# Mutating a minibinder against a Brucella DUF1801 protein

The target was a DUF1801 domain-containing protein from Brucella.

Target sequence: MSSIKVDALLEGVREFHNEQFDTVQRLREMVLASGDPVREHVKFGGILFSARADFCGIFSFKDHLNLEFSHGATFLDPYGLLRGAGSLRRHIRLQQFSDIESKHVSYYIRIARQIADH

Starting minibinder sequence: MTEKEKKVFEDIKKQLIQAIEDFDMSPDDIAIAANFLKYIEGMNEEEQKEEFKEFIEELKKEYGR

Predicted starting complex, target first:
Amino acid sequence: MSSIKVDALLEGVREFHNEQFDTVQRLREMVLASGDPVREHVKFGGILFSARADFCGIFSFKDHLNLEFSHGATFLDPYGLLRGAGSLRRHIRLQQFSDIESKHVSYYIRIARQIADH
Amino acid sequence: MTEKEKKVFEDIKKQLIQAIEDFDMSPDDIAIAANFLKYIEGMNEEEQKEEFKEFIEELKKEYGR
């Protein structure tokens, strides 16, 4: 299920960024449910999710979360919410729990998973 | 933190600052790099080097190195 390192990272979020904790847990649930298998691990200070390779990650900052997509530059972005300047990585900035719905997170997770399967 | 660990950490920090400048990294990626430094600060030198090696390789891949 979750590793010791993932549990420790989540405990840090609960302790130091408590307002983000429910959002992180919901994002984790959504990504883990996006396909079988999806594995999670800690890398670069965030929670990374892999199928064949890493495709998605959650990074906690002082006042927001980034939901990062390893190949986000290849996504169809009808809502214009993807941020990032690199060749492949893009992310969505989340500032509160309601952003999960209002920023169409389920769409972005779905397309990220479809691309990761391909 | 031992003197050795402090030296390794400061070297990693200098290399990341150089990468930020060399790649003209976005503000969002600069924030990720700062968060990365905070994440590794409590690790021993061997762990810090391993984490940094992987992180810098991802940055080079992202910015076309």

All structures and binding effects described here were predicted by computation, and none was measured.

## Variant 1: E62D

Glu62, in the binder's third helix, was shortened to aspartate. Its original contacts were unknown, because the starting design could not be placed reliably on the target. In the computational screen, E62D was predicted to strengthen binding, and the variant became the incumbent.

Asp62 lay against Gly86, Leu88 and Arg89 in a target loop. It hydrogen-bonded to the backbone of Ser87, Leu88 and Arg89, engaged Ser87 through its own backbone, and formed a salt bridge with Arg89. Since the charge was unchanged, the shorter side chain probably held the carboxylate at a better distance from the loop.

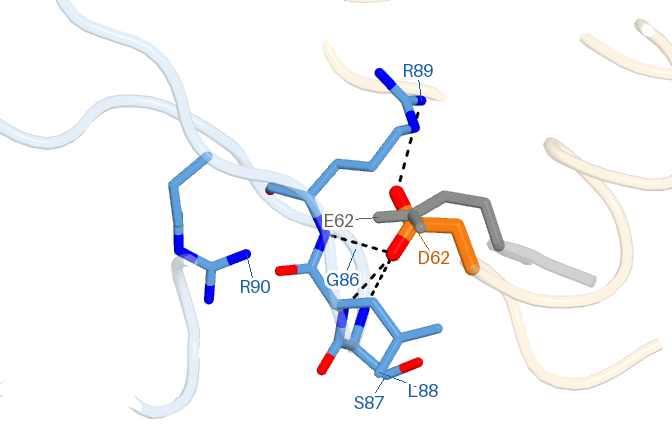
E62D beside target residues Gly86 to Arg90, with the old side chain in gray, the new one in orange and the target's residues in blue. Only one of the repeated predictions is pictured each time, with dashes for its possible hydrogen bonds; only those that persist from model to model count as bonds in the text.

## Variant 2: F55V

Binder Phe55, in helix 3, rested against the target's Phe44 and was replaced with valine. The predicted verdict was an impaired binder.

The variant had no dependable placement on the target. Valine is smaller and less suited to helices, and it probably could not replace the contact between two aromatic rings.

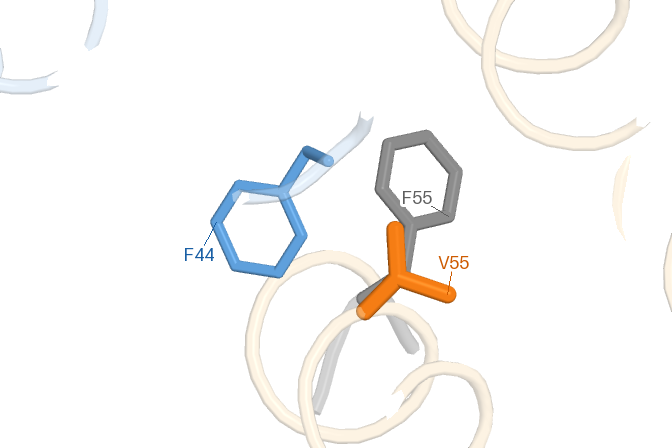
F55V shown with the target's Phe44.

## Variant 3: E54H/D62S

Two acidic residues in binder helix 3 changed together. Glu54 had touched the target's Lys43 and Phe44, forming a salt bridge with the lysine, while Asp62 had held the loop from Gly86 to Arg89. When E54H/D62S was tried, modelled binding dropped sharply.

No trustworthy complex emerged. Losing both salt bridges was a plausible cause, although the cost could not be divided between the mutations.

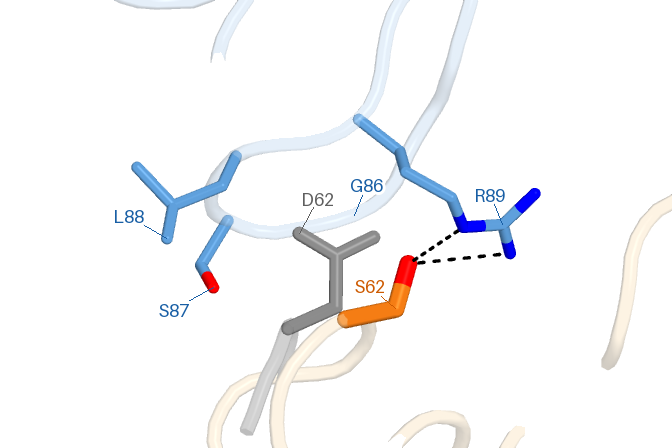
D62S shown with the target's Gly86, Ser87, Leu88 and Arg89.

## Variant 4: D29P

Proline replaced binder Asp29, a helix 2 residue that formed a salt bridge with the target's Arg89. Between the incumbent and this variant, the better predicted binder was the incumbent, by a wide margin.

The binding mode became uncertain. Proline removes both the charge and the backbone amide hydrogen, so the lost ion pair, a disturbed helix or both could have been responsible.

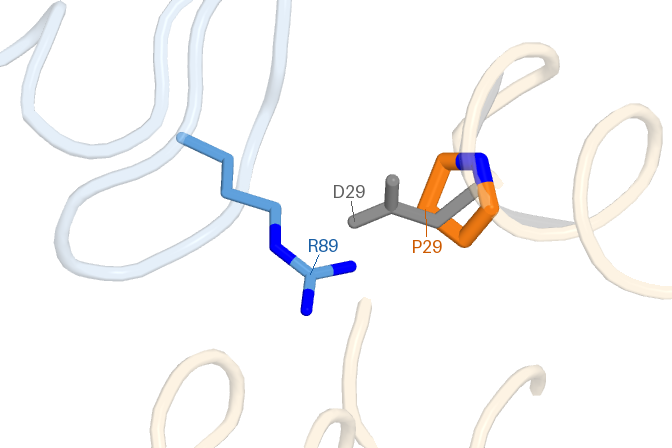
D29P shown with the target's Arg89.

## Variant 5: E51K

Binder Glu51, in helix 3, only grazed the target's Phe44. Reversing its charge with E51K was expected to lower affinity greatly.

The variant could not be positioned with confidence, and so faint a contact did not explain the size of the loss. One possibility was that lysine was unwelcome on a helix facing the target's positively charged Lys43 and Arg89.

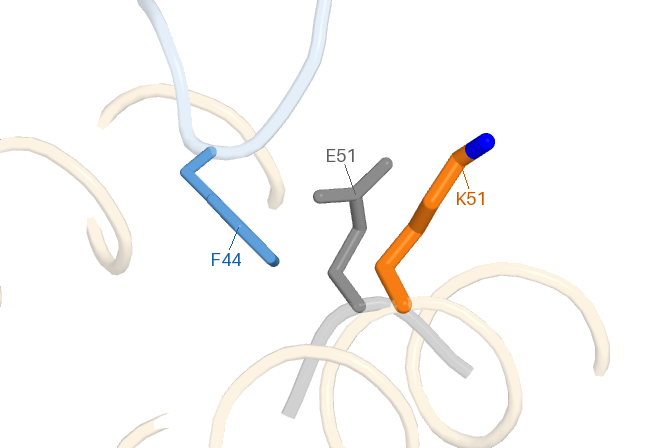
E51K shown with the target's Phe44.

## Variant 6: F55M/L59Q

In binder helix 3, Phe55 leaned on the target's Phe44, and Leu59 brushed its Arg89. For predicted binding, replacing them with methionine and glutamine was strongly detrimental.

No reliable arrangement was found. As with F55V, losing the aromatic ring may have mattered, but the polar residue at position 59 could also have contributed.

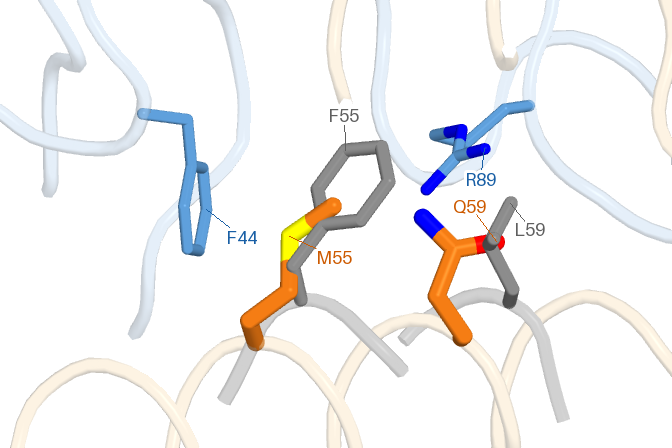
F55M/L59Q shown with the target's Phe44 and Arg89.

## Variant 7: S26L

Ser26, in a binder loop, made marginal contact with the target's Ala85. In the screen, S26L was predicted to weaken binding.

Leu26 settled against Ala85, and the backbone of binder Lys61 gained a hydrogen bond to the target's Ser87. However, binder Glu54 lost its packing against the target's Lys43. The larger side chain may have shifted the binder toward one part of the site at the expense of another.

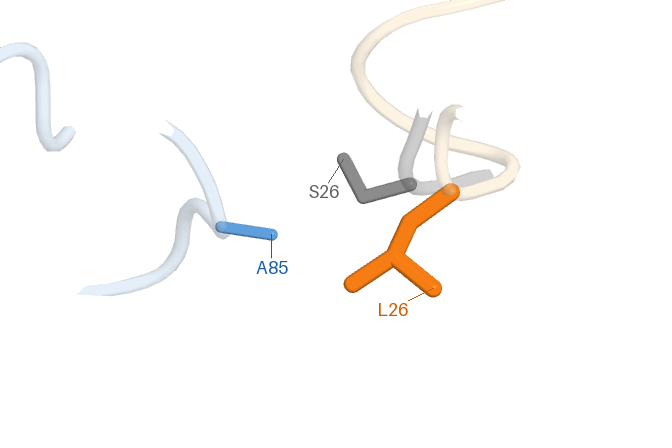
S26L shown with the target's Ala85.

## Variant 8: N35L/Y39I

Two residues in binder helix 2 became aliphatic. Asn35 had hydrogen-bonded to the backbone of target Ser60 and touched Phe61, while Tyr39 had covered target Phe44 and Gly45. The computed verdict on N35L/Y39I was a severely impaired binder.

The model gave no convincing complex. Leucine cannot make asparagine's side-chain hydrogen bonds, and isoleucine lacks tyrosine's broad ring, so either mutation might have caused the loss.

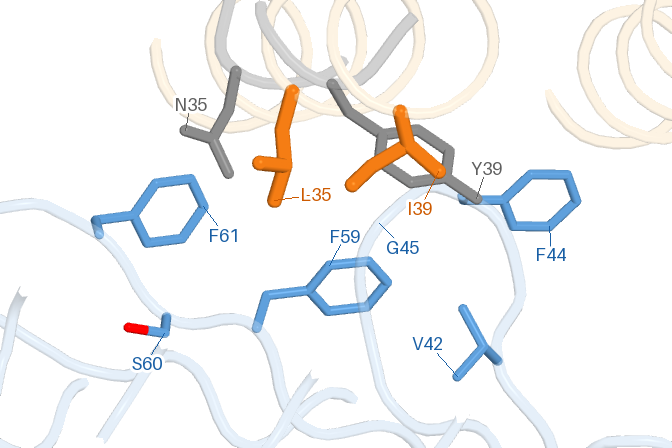
N35L/Y39I shown with the target's Val42, Phe44, Gly45, Phe59, Ser60 and Phe61.

## Variant 9: A31E

Binder Ala31, in helix 2, just reached the target's Phe61. When glutamate was tried there, modelled binding rose substantially, and A31E joined E62D in the incumbent.

Glu31 packed against Phe61 and formed a salt bridge with the target's Arg93. Its length probably served twice, providing methylene groups to meet the ring and carrying a carboxylate out to a polar partner.

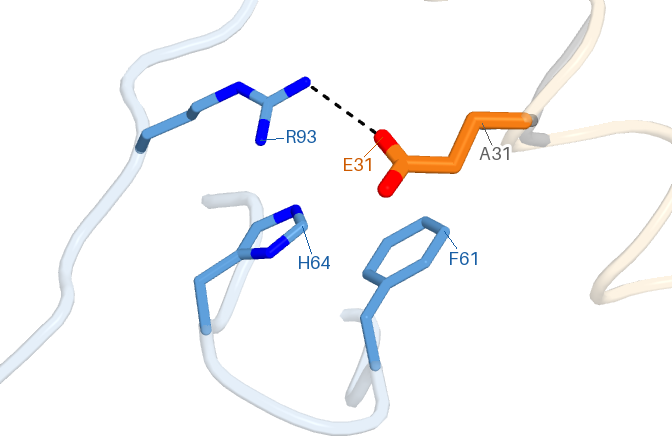
A31E shown with the target's Phe61, His64 and Arg93.

## Variant 10: I32L/Y39F

In binder helix 2, Ile32 contacted the target's Phe61, and Tyr39 lay over its Phe44 and Gly45. Of the incumbent and the I32L/Y39F variant, the better predicted binder was the variant, so both mutations were carried forward.

Leu32 now met target Phe59, while Phe39 kept the tyrosine's contacts and added target Val42. Binder Glu31 lost its salt bridge with Arg93. A better hydrophobic fit seemingly outweighed that loss, though neither mutation could be credited alone.

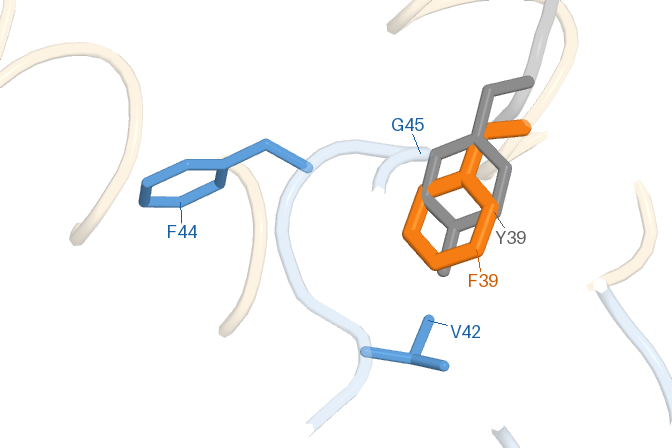
Y39F shown with the target's Val42, Phe44 and Gly45.

## Variant 11: E31I

In the new incumbent, binder Glu31 touched the target's Phe61, hydrogen-bonded to His64 and sat near the like-charged Asp63. E31I was expected to lower affinity for the target.

Ile31 still touched Phe61, and binder Leu32 gained contact with that ring, but the bond to His64 was gone. That polar interaction was apparently worth more than extra packing and relief from charge repulsion.

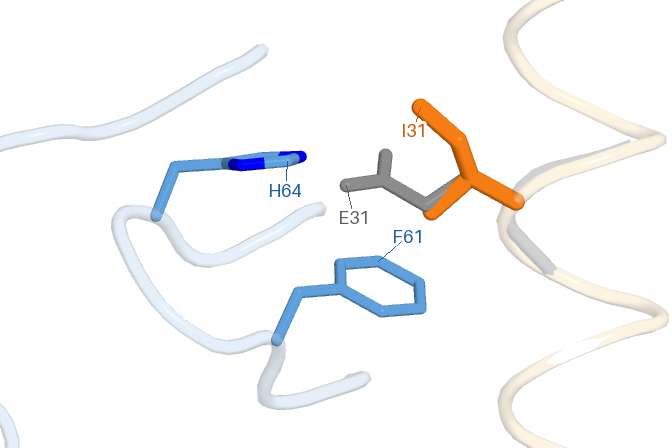
E31I shown with the target's Phe61 and His64.

## Variant 12: E50K/E58M

In binder helix 3, Glu50 had no persistent partner on the target, whereas Glu58 rested on the target's Phe44. For predicted binding, E50K/E58M was about neutral, and the incumbent stayed.

Lys50 found no lasting partner either. Met58 kept Phe44 and also reached the target's Arg89. The mutations might each have mattered little, or their effects might have cancelled.

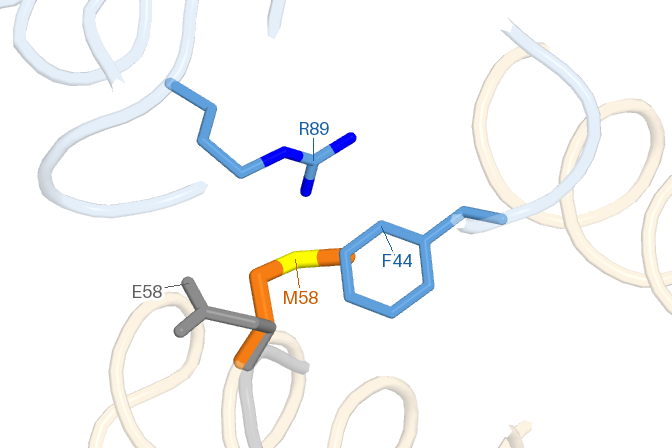
E58M shown with the target's Phe44 and Arg89.

## Variant 13: L59E

Glutamate replaced binder Leu59, which lightly touched the target's Arg89 from helix 3. In the screen, L59E was predicted to weaken binding greatly.

Glu59 did form a salt bridge with Arg89, but binder Glu51 lost a hydrogen bond to the backbone of target Phe44. Leucine may have supported the packing that positioned helix 3, a job poorly suited to a polar side chain. That reading also fitted F55M/L59Q.

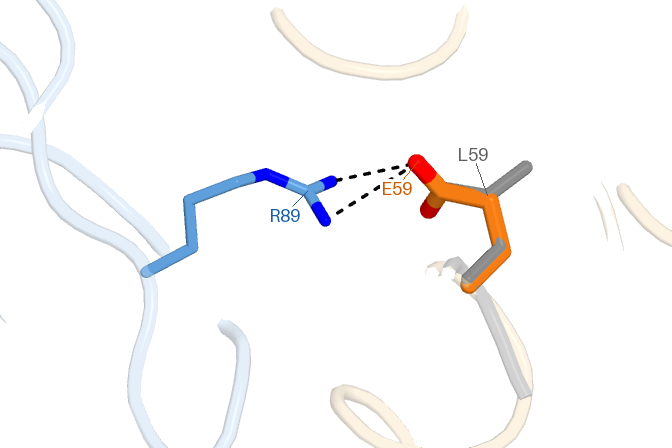
L59E shown with the target's Arg89.

## Variant 14: E58M

Binder Glu58, which lay against the target's Phe44, was now changed to methionine alone. Between the incumbent and this variant, neither was clearly the better predicted binder, and the mutation was not kept.

Met58 again touched both Phe44 and Arg89 on the target, so the added contact apparently brought no net benefit. This also suggested that E50K had done little in variant 12.

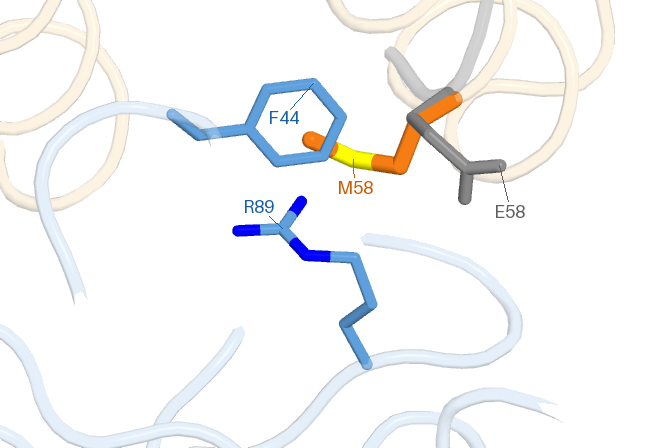
E58M beside the target's Phe44 and Arg89.

## Variant 15: E31A

Binder Glu31, in contact with the target's Phe61 and His64 and close to its Asp63, was returned to alanine. E31A was expected to lower affinity, so glutamate stayed.

Ala31 packed against Phe61 but could not hydrogen-bond to His64. Together with E31I, this suggested that glutamate's polar end remained useful even without the Arg93 salt bridge.

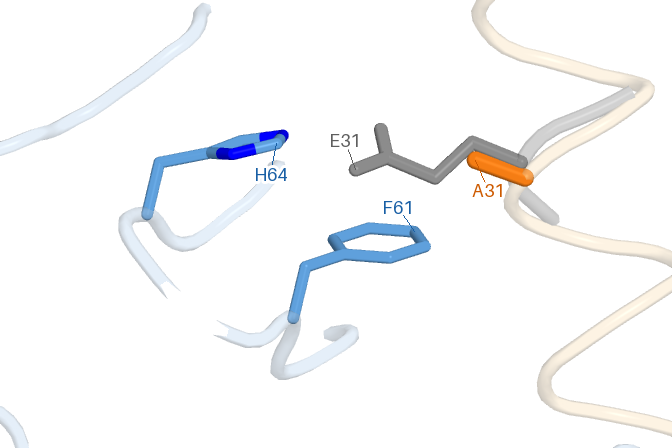
E31A shown with the target's Phe61 and His64.

## Variant 16: D24E/E58M

Asp24, in a binder loop, made no consistent target contact, while binder Glu58 touched the target's Phe44. The predicted verdict on D24E/E58M was a roughly equivalent binder, and the incumbent was retained.

Glu24 remained unengaged, and Met58 once more met target Phe44 and Arg89. A conservative mutation at a position without a partner probably had little to alter.

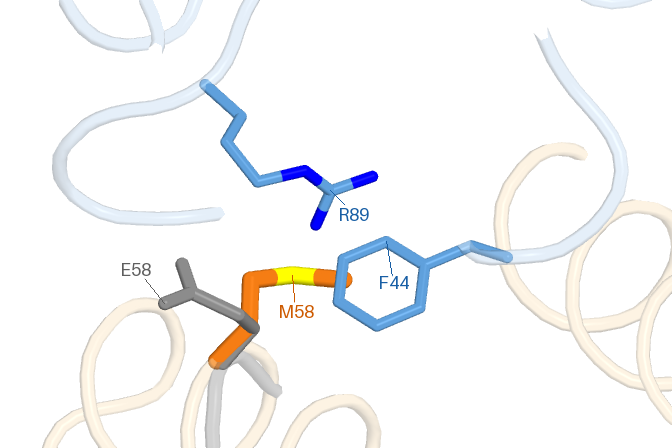
E58M with target residues Phe44 and Arg89.

## The final design and what the target wants

The best design was variant 10, carrying A31E/I32L/Y39F/E62D. It was predicted to bind far better than the start, with a confidently modelled interface.

Final sequence: MTEKEKKVFEDIKKQLIQAIEDFDMSPDDIELAANFLKFIEGMNEEEQKEEFKEFIEELKKDYGR

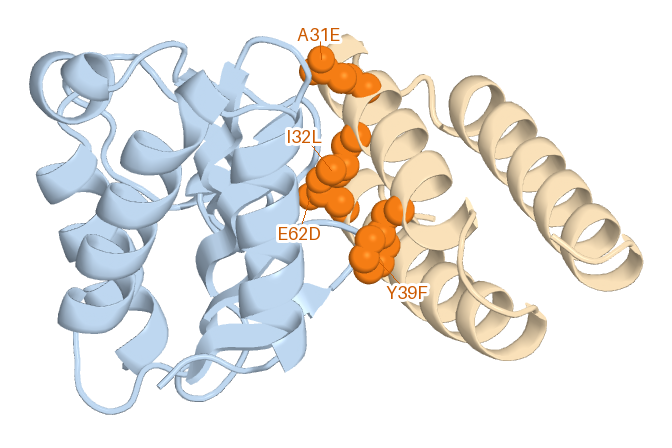
The whole final complex, with the target in pale blue, the binder in pale orange and the side chains that differ from the start as orange spheres.

The predictions favored a hydrophobic center built around the target's phenylalanines. Binder Phe36, Phe39 and Phe55 gathered around target Phe44, while binder Leu32 met target Phe59 and binder Asn35 met target Phe61.

Around that center, they favored precisely placed acidic side chains. A short aspartate at binder position 62 fitted the target loop from Gly86 to Arg89, and a longer glutamate at position 31 reached target His64. Binder Asp29 paired with target Arg89, binder Glu54 paired with target Lys43, and binder Glu51 hydrogen-bonded to the backbone of target Phe44. Binder Asp28, which was never varied, engaged target Arg83, His91 and Arg93.

In the binder, the predictions argued against leucine at 26, proline at 29, alanine or isoleucine at 31, lysine at 51, valine at 55 and glutamate in place of Leu59. E54H/D62S, F55M/L59Q and N35L/Y39I were disfavored as pairs, while the mutations tried at 24, 50 and 58 were tolerated without gain. A new contact alone did not ensure stronger predicted binding, so each was best weighed against what the rest of the interface gave up.